# Binder replacements against an SMI1/KNR4 family protein

The target is an SMI1/KNR4 family protein from Pseudomonadota.

Target sequence: MARDQTIYLLEKMKNRNSRDPNHGTQILGASEPLLEISTFADSFVRPLSPMLRSRFQFCGSWKNARLSQNWLSLTEIRDAKNNETLSKWVALRTENSYDNDPPGCVAAENCAVFSYNPYEPEETYLVWEDGKEEPLVWEYFGWDYLRFENLNHYLEYIVGDRTVDDSGRIQAEP

Starting minibinder: MSAYVRIFRLLRELFDSLSPEDQETFKRLYRRFAGTGDFEAFLRRLAEALKDSPSAPLVAEFAERVRAVLAEARSQ

Predicted starting complex, target first:
């Protein structure tokens, strides 16, 4: 438990959020006894990777987890089509995807929604690549996106343990 | 509605009003400073980087509006 890097980073993120007076009140739902994550392909699920297992063991839903975005529980991800606002944001992002951007330009079985802003079209997606157990993390906001090699790299960035250089490349930090 | 939702709306409005060159500066500084929650550093660096831009007055206006949201949140 104490040596789980993903759990350590999630605890650090939660604590940083709680000390930030600008951050909305965090609401963490209970973890769920689910071991799979739904993709955008109908009835296609993926087993939780080690980092995702830690994320969903830490909590289920997490309102106000990351700036303007709420993190979804596995049930909420499965039921994303029934969420009117989330469905609208995913559809809008799909229409505006180009090149190899998710969700519109990746195979549906290789993509899942991770989080979203309930007020504006800002969302985060997971993208699985061949041969890699951990998915990429794509965080969209109103004017740009950031892409991370896996969940831990994203968490390290959020908590200030990983920086981006002036050219926009993500760097490892000690 | 959290302060960050209000801040992101202001930042999108500002961003959409910038030239393409200034938009690239905005993105670079956001990635470095605001993405980790350091919005004061972001606003300060943005104002300095764009001080000679035709958009400098707009950046200053929006920086004050963002700072007002931050100050309001802290007083609660």
């Amino acid at each position: 438990m104490a040596r789980d890097q993903t759990i350590y980073l999630l605890e650090k993120m939660k604590n940083r959020n709680s000390r930030d007076p600008n951050h909305g009140t965090q609401i963490l739902g209970a973890s769920e006894p689910l071991l799979e994550i739904s993709t955008f392909a109908d009835s296609f699920v993926r087993p939780l990777s080690p980092m995702l297992r830690s994320r969903f063991q830490f909590c289920g839903s997490w309102k106000n987890a990351r700036l303007s975005q709420n993190w979804l529980s596995l049930t909420e991800i499965r039921d994303a089509k029934n969420n009117e606002t989330l469905s609208k944001w995913v559809a809008l992002r799909t229409e505006n995807s180009y090149d190899n951007d998710p969700p519109g330009c990746v195979a549906a079985e290789n993509c899942a929604v991770f989080s979203y802003n309930p007020y504006e079209p800002e969302e985060t997606y997971l993208v699985w690549e061949d041969g890699k157990e951990e998915p990429l993390v794509w965080e969209y906001f109103g004017w740009d996106y950031l892409r991370f090699e896996n969940l831990n790299h994203y968490l390290e960035y959020i908590v200030g343990d990983r920086t981006v250089d002036d050219s926009g490349r993500i760097q490892a930090e000690p | 509605m959290s302060a960050y939702v209000r801040i992101f709306r202001l930042l999108r409005e500002l961003f959409d009003s910038l030239s393409p060159e200034d938009q690239e500066t905005f993105k670079r500084l956001y990635r470095r400073f605001a993405g980790t929650g350091d919005f004061e550093a972001f606003l300060r660096r943005l104002a300095e980087a764009l001080k000679d831009s035709p958009s400098a007055p707009l950046v200053a206006e929006f920086a004050e509006r963002v700072r007002a949201v931050l100050a309001e949140a802290r007083s609660q």

All structures and effects here come from a model that predicts and rates the interface, not from measurement.

## Round 1: R to Q at position 31

Can glutamine stand in for this arginine in the binder's helix 2?

Prediction: The replacement is computed to be strongly unfavorable, so the starting design remains the template, the best design so far. R31 forms a salt bridge with target D144, lies against L146 and makes a backbone hydrogen bond to Y157. Losing the charge pair is a plausible cause, but the variant cannot be placed reliably on the target.

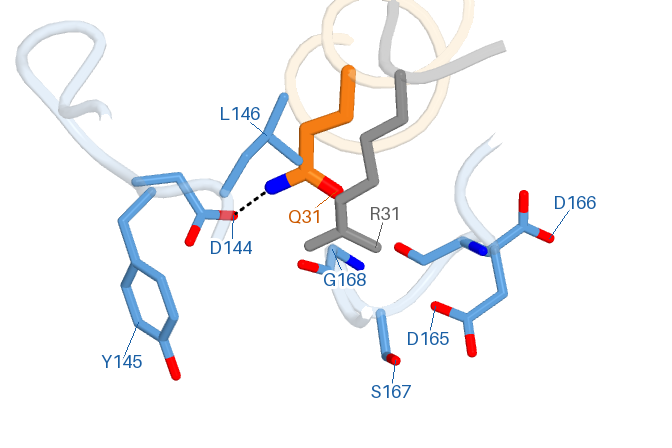
R (gray) to Q (orange) at position 31, with target residues including D144, L146 and D166 in blue. These views use one predicted model apiece and draw its polar contacts as dashes; the description keeps to bonds found in a majority of the models.

## Round 2: T to A at position 36

What happens when this helix 2 threonine shrinks to alanine?

Prediction: The computed effect is neutral, and the template keeps T36. Alanine gives up packing against target Y157 but preserves the backbone hydrogen bond to target R16, suggesting that the threonine side chain adds little.

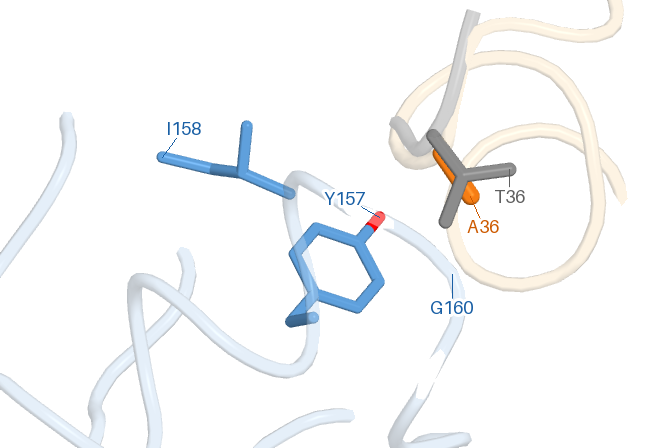
T to A at position 36, with target Y157, I158 and G160.

## Round 3: V to F at position 5

How does an aromatic ring fare here in helix 1?

Prediction: It is computed to be highly unfavorable, and V5 stays. Valine rests against target S68 and Y119, while phenylalanine also reaches N117 and P118. Elsewhere, binder F8 loses target W143, binder T36 loses target Y157, and binder R31 approaches the like charge of target R169. The bulky ring may shift the binder at the expense of other contacts.

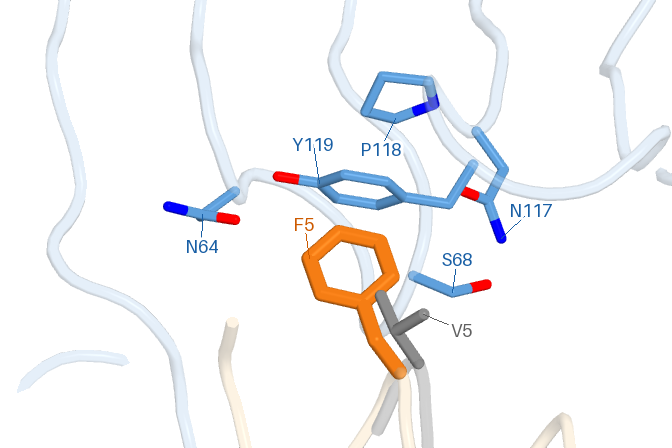
V to F at position 5, with target S68, N117, P118 and Y119.

## Round 4: L to Y at position 11

What does tyrosine do in place of this helix 1 leucine?

Prediction: A strongly unfavorable effect is computed, so L11 is retained. Leucine sits against target W143, whereas the variant has no dependable modelled arrangement. A larger, rigid side chain with a polar tip may not fit beside the tryptophan.

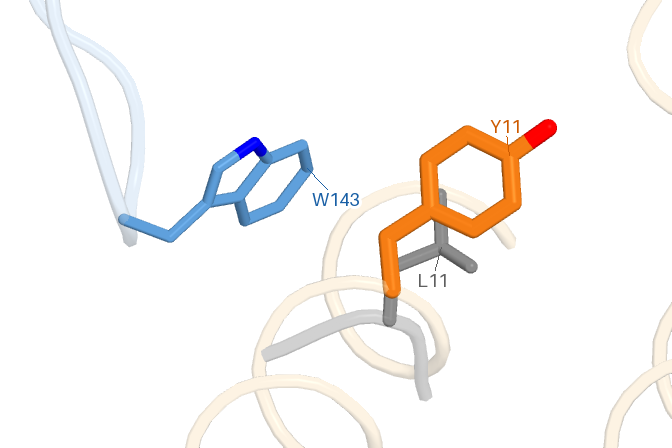
L to Y at position 11, overlaid on the template's pose, with target W143.

## Round 5: F to M at position 15

Can methionine take over from this helix 1 phenylalanine?

Prediction: Methionine is computed to be very unfavorable and is not kept. Both residues touch target W143, but the variant loses contacts from binder M1 to target Y119, binder V5 to target S68 and binder T36 to target R16. A rigid ring may seat the tryptophan better than a flexible chain does.

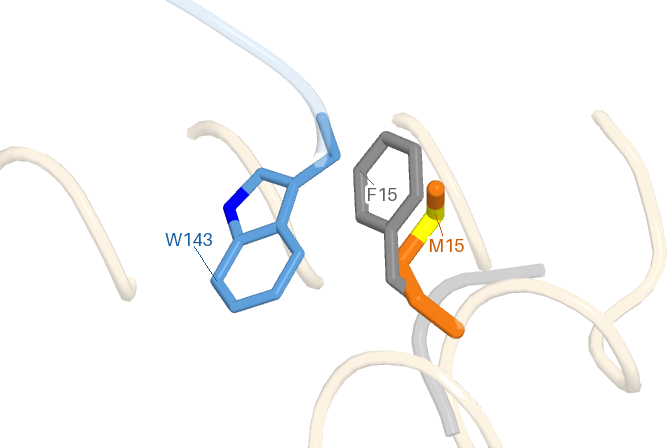
F to M at position 15, with target W143.

## Round 6: A to E at position 3

What follows from placing glutamate near the start of helix 1?

Prediction: The result is computed to be sharply unfavorable, leaving A3 in place. Alanine nestles against target N22, and the variant's placement is too uncertain to assign contacts. Glutamate may be too large, or its charge may be unwelcome on a target loop that includes D20.

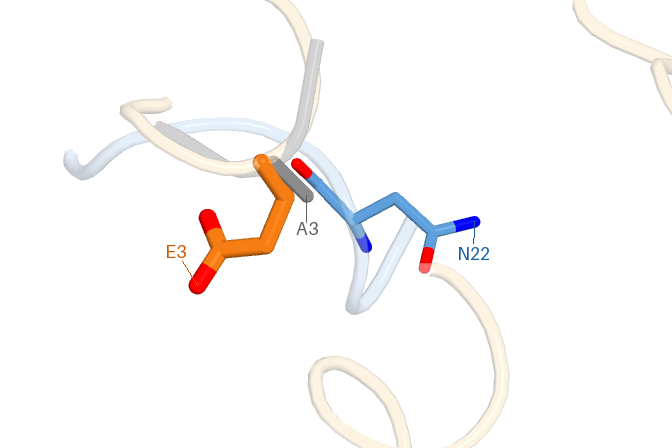
A to E at position 3, overlaid on the template's pose, with target N22.

## Round 7: Y to L at position 30

How does leucine compare with this helix 2 tyrosine?

Prediction: Leucine is computed to be strongly unfavorable, so Y30 remains. Tyrosine contacts target F141 and W143, while leucine meets G142 and W143. Binder F8 also loses target L67 and W143. The tyrosine ring may span the two target aromatics in a way that leucine cannot.

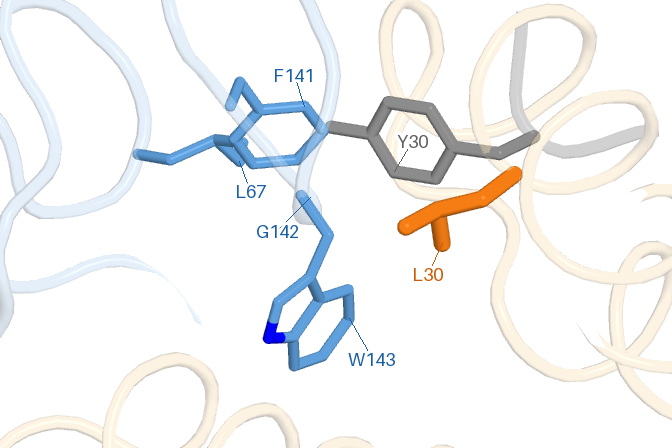
Y to L at position 30, with target L67, F141, G142 and W143.

## Round 8: D to Y at position 16

What happens when this helix 1 aspartate becomes tyrosine?

Prediction: The replacement is computed to be favorable, and Y16 enters the template. Aspartate has no consistent contact with the target. Tyrosine lies against target W143 and hydrogen bonds to the backbone of G142. Its longer reach probably lets it offer both a ring to the tryptophan and a polar group to the adjoining backbone.

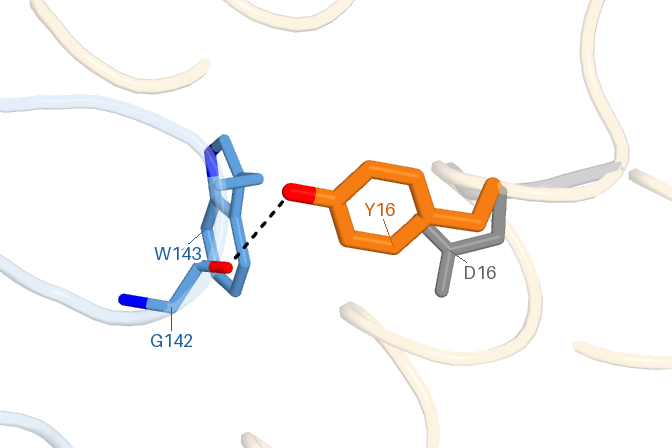
D to Y at position 16, with target G142 and W143.

## Round 9: L to M at position 70

Can methionine stand in for this leucine in helix 4?

Prediction: A favorable effect is computed, so M70 joins Y16 in the template. Both leucine and methionine touch target N22. With methionine, binder A3 and Y4 gain backbone-to-backbone hydrogen bonds with N22 and binder I7 packs against it, although binder F8 loses target F141. The flexible, unbranched chain may let the target loop settle against helix 1.

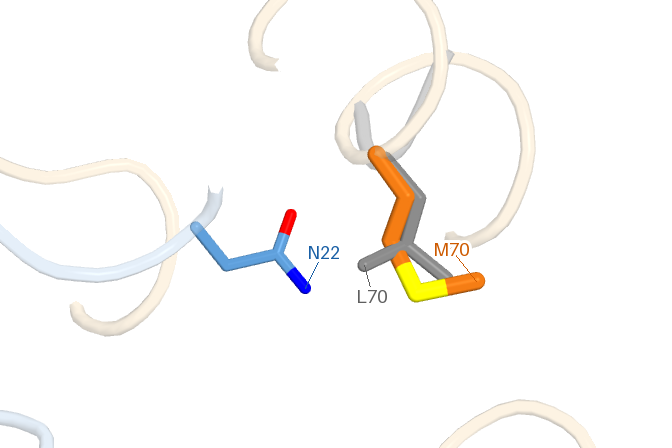
L to M at position 70, with target N22.

## Round 10: F to L at position 26

What does leucine do in place of this helix 2 phenylalanine?

Prediction: It is computed to be unfavorable, and the template keeps F26. Either side chain reaches target W143, but with leucine, binder I7 loses target N22. A branched side chain may match the tryptophan less well than a flat ring.

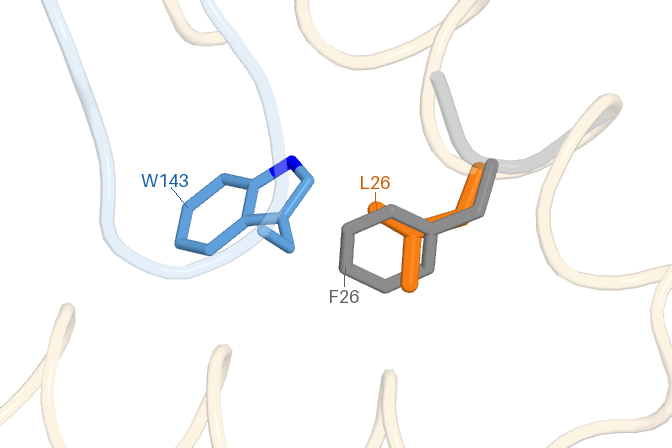
F to L at position 26, with target W143.

## Round 11: R to Y at position 28

Does trading a charge for a ring matter here in helix 2?

Prediction: The trade is computed to be neutral and is not adopted. Arginine touches target D166, while tyrosine touches G168 instead. The contacts may be of similar value, or both may be minor.

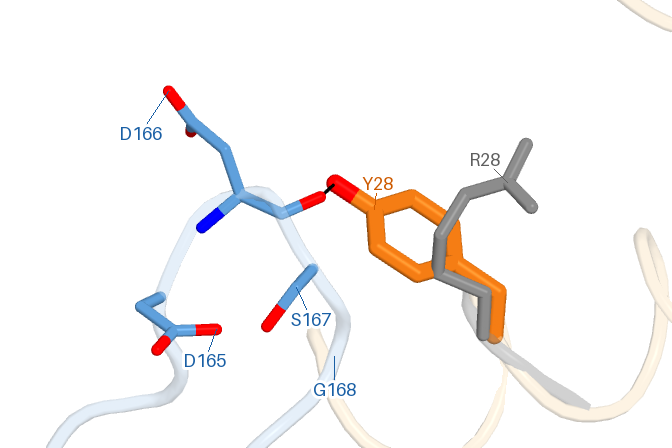
R to Y at position 28, with target D165, D166, S167 and G168.

## Round 12: S to P at position 2

How does proline fare in the loop before helix 1?

Prediction: Little change is computed, so S2 stays. Serine only grazes target N22, H23, G24 and L67. Proline rests against target Y119, but binder A3 and Y4 lose their backbone hydrogen bonds with target N22. The gain and losses may cancel.

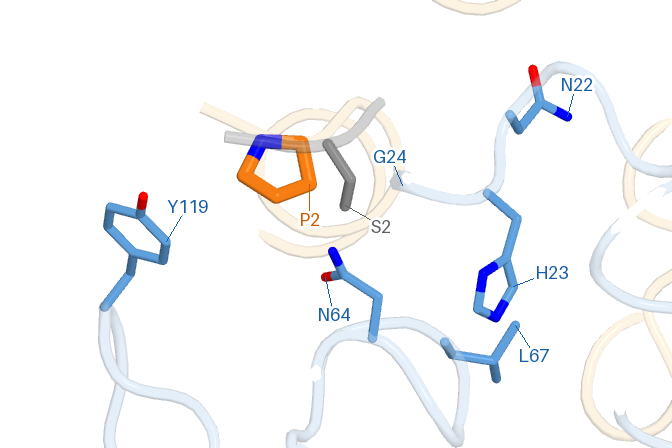
S to P at position 2, with target N22, H23, G24, L67 and Y119.

## Round 13: T to A at position 36

What does alanine do here now that the template carries Y16 and M70?

Prediction: Again the replacement is computed to be neutral, and T36 is kept. This time both the backbone hydrogen bond to target R16 and the packing against Y157 fade, with alanine only brushing those residues and I158. This part of the interface appears to contribute little.

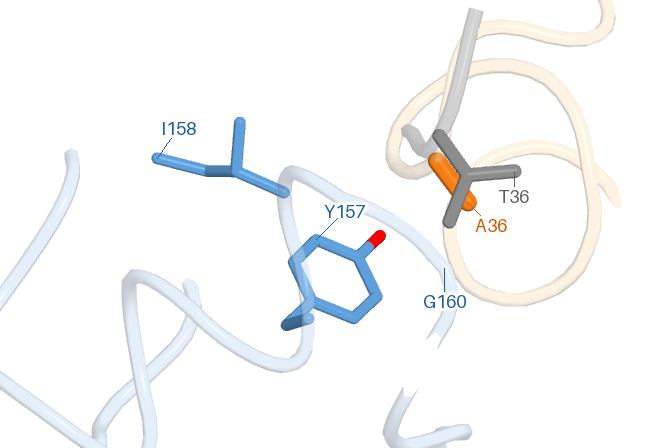
T to A at position 36, with target Y157, I158 and G160.

## Round 14: Y to N at position 30

Can a small polar side chain serve at this helix 2 position?

Prediction: Asparagine is computed to be unfavorable, and Y30 stays. It keeps tyrosine's contact with target W143 and adds a hydrogen bond to it, but no longer reaches F141. Leucine also loses F141, which supports the inference that this position should engage both target rings.

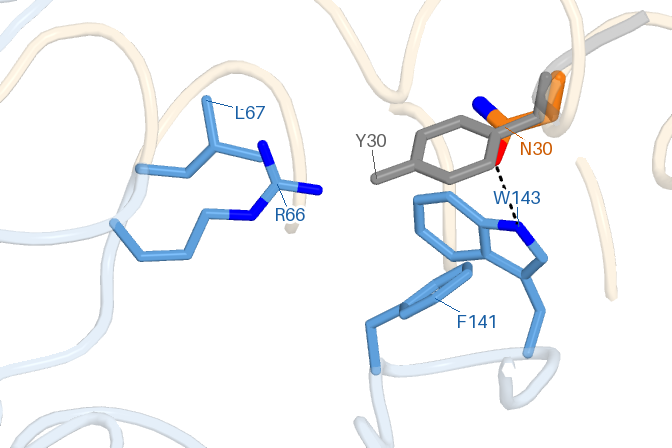
Y to N at position 30, with target R66, L67, F141 and W143.

## Round 15: F to H at position 26

How does histidine compare with phenylalanine here in helix 2?

Prediction: The two are computed to be about equal, and F26 remains. Histidine keeps the contact with target W143. Binder A34 and G35 gain backbone hydrogen bonds to target R66 and Y157, respectively, while binder Y16 and T36 lose their hydrogen bonds. Set beside the leucine result, this suggests that a flat ring matters more here than hydrophobicity, though the shifted bonds complicate the comparison.

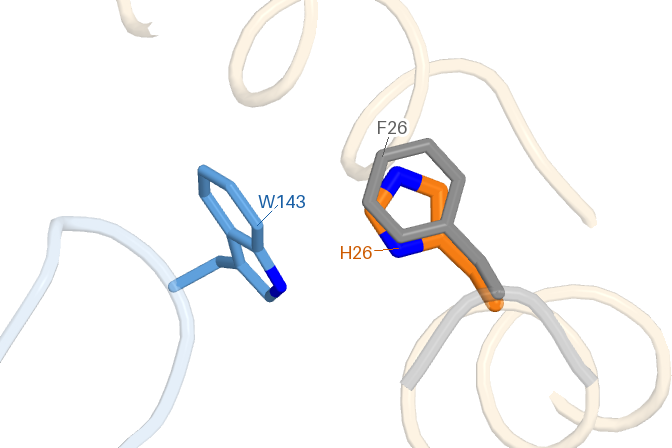
F to H at position 26, with target W143.

## Round 16: K to P at position 27

What happens when proline replaces this lysine in helix 2?

Prediction: The effect is computed to be strongly unfavorable, so K27 is retained. Both residues touch target D144, but proline carries no complementary charge. Despite some new packing elsewhere, binder I7 loses target N22 and binder T36 loses its bond to target R16. Proline lacks the backbone NH that helices rely on and may distort helix 2.

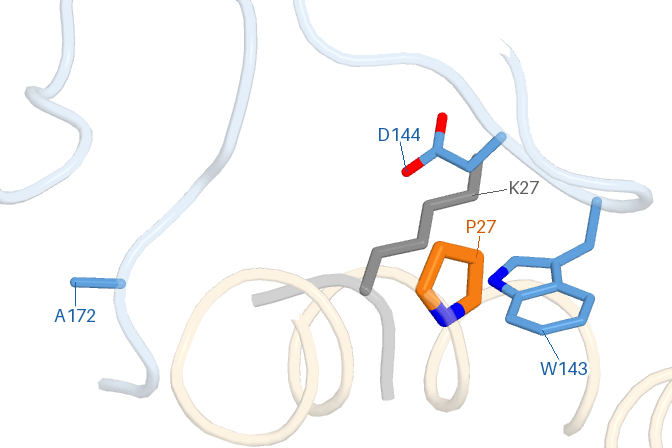
K to P at position 27, with target W143, D144 and A172.

## The design with D to Y at position 16 and L to M at position 70

The best design overall carries these two replacements. It is computed to be far more favorable than the start, and its interface is predicted with confidence.

Final sequence: MSAYVRIFRLLRELFYSLSPEDQETFKRLYRRFAGTGDFEAFLRRLAEALKDSPSAPLVAEFAERVRAVMAEARSQ

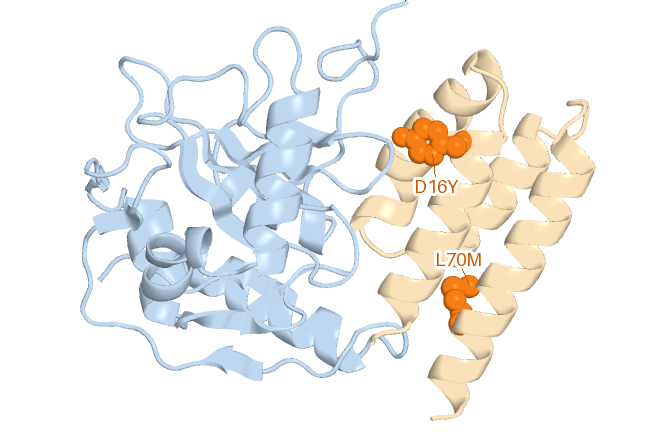
The whole complex, with the target pale blue, the binder pale orange and the replaced side chains Y16 and M70 as orange spheres.

## What this target wants from a binder

The predictions favor surrounding target W143 with well-fitted binder side chains: leucine at 11, phenylalanine at 15, a flat ring at 26, a tyrosine at 30 that also reaches target F141, and a tyrosine at 16 that also bonds to the backbone of target G142. Nearby, they favor arginine at 31, paired with target D144.

Around target N22, the preferred binder has a small alanine at 3 and a flexible methionine at 70. A compact valine at 5 suits target S68 and Y119. Binder positions 2, 28 and 36 tolerate the replacements tried.

The predictions argue against bulky rings at 5 or 11, glutamate at 3, proline at 27, losing the charge at 31, and giving up the rings at 15, 26 or 30.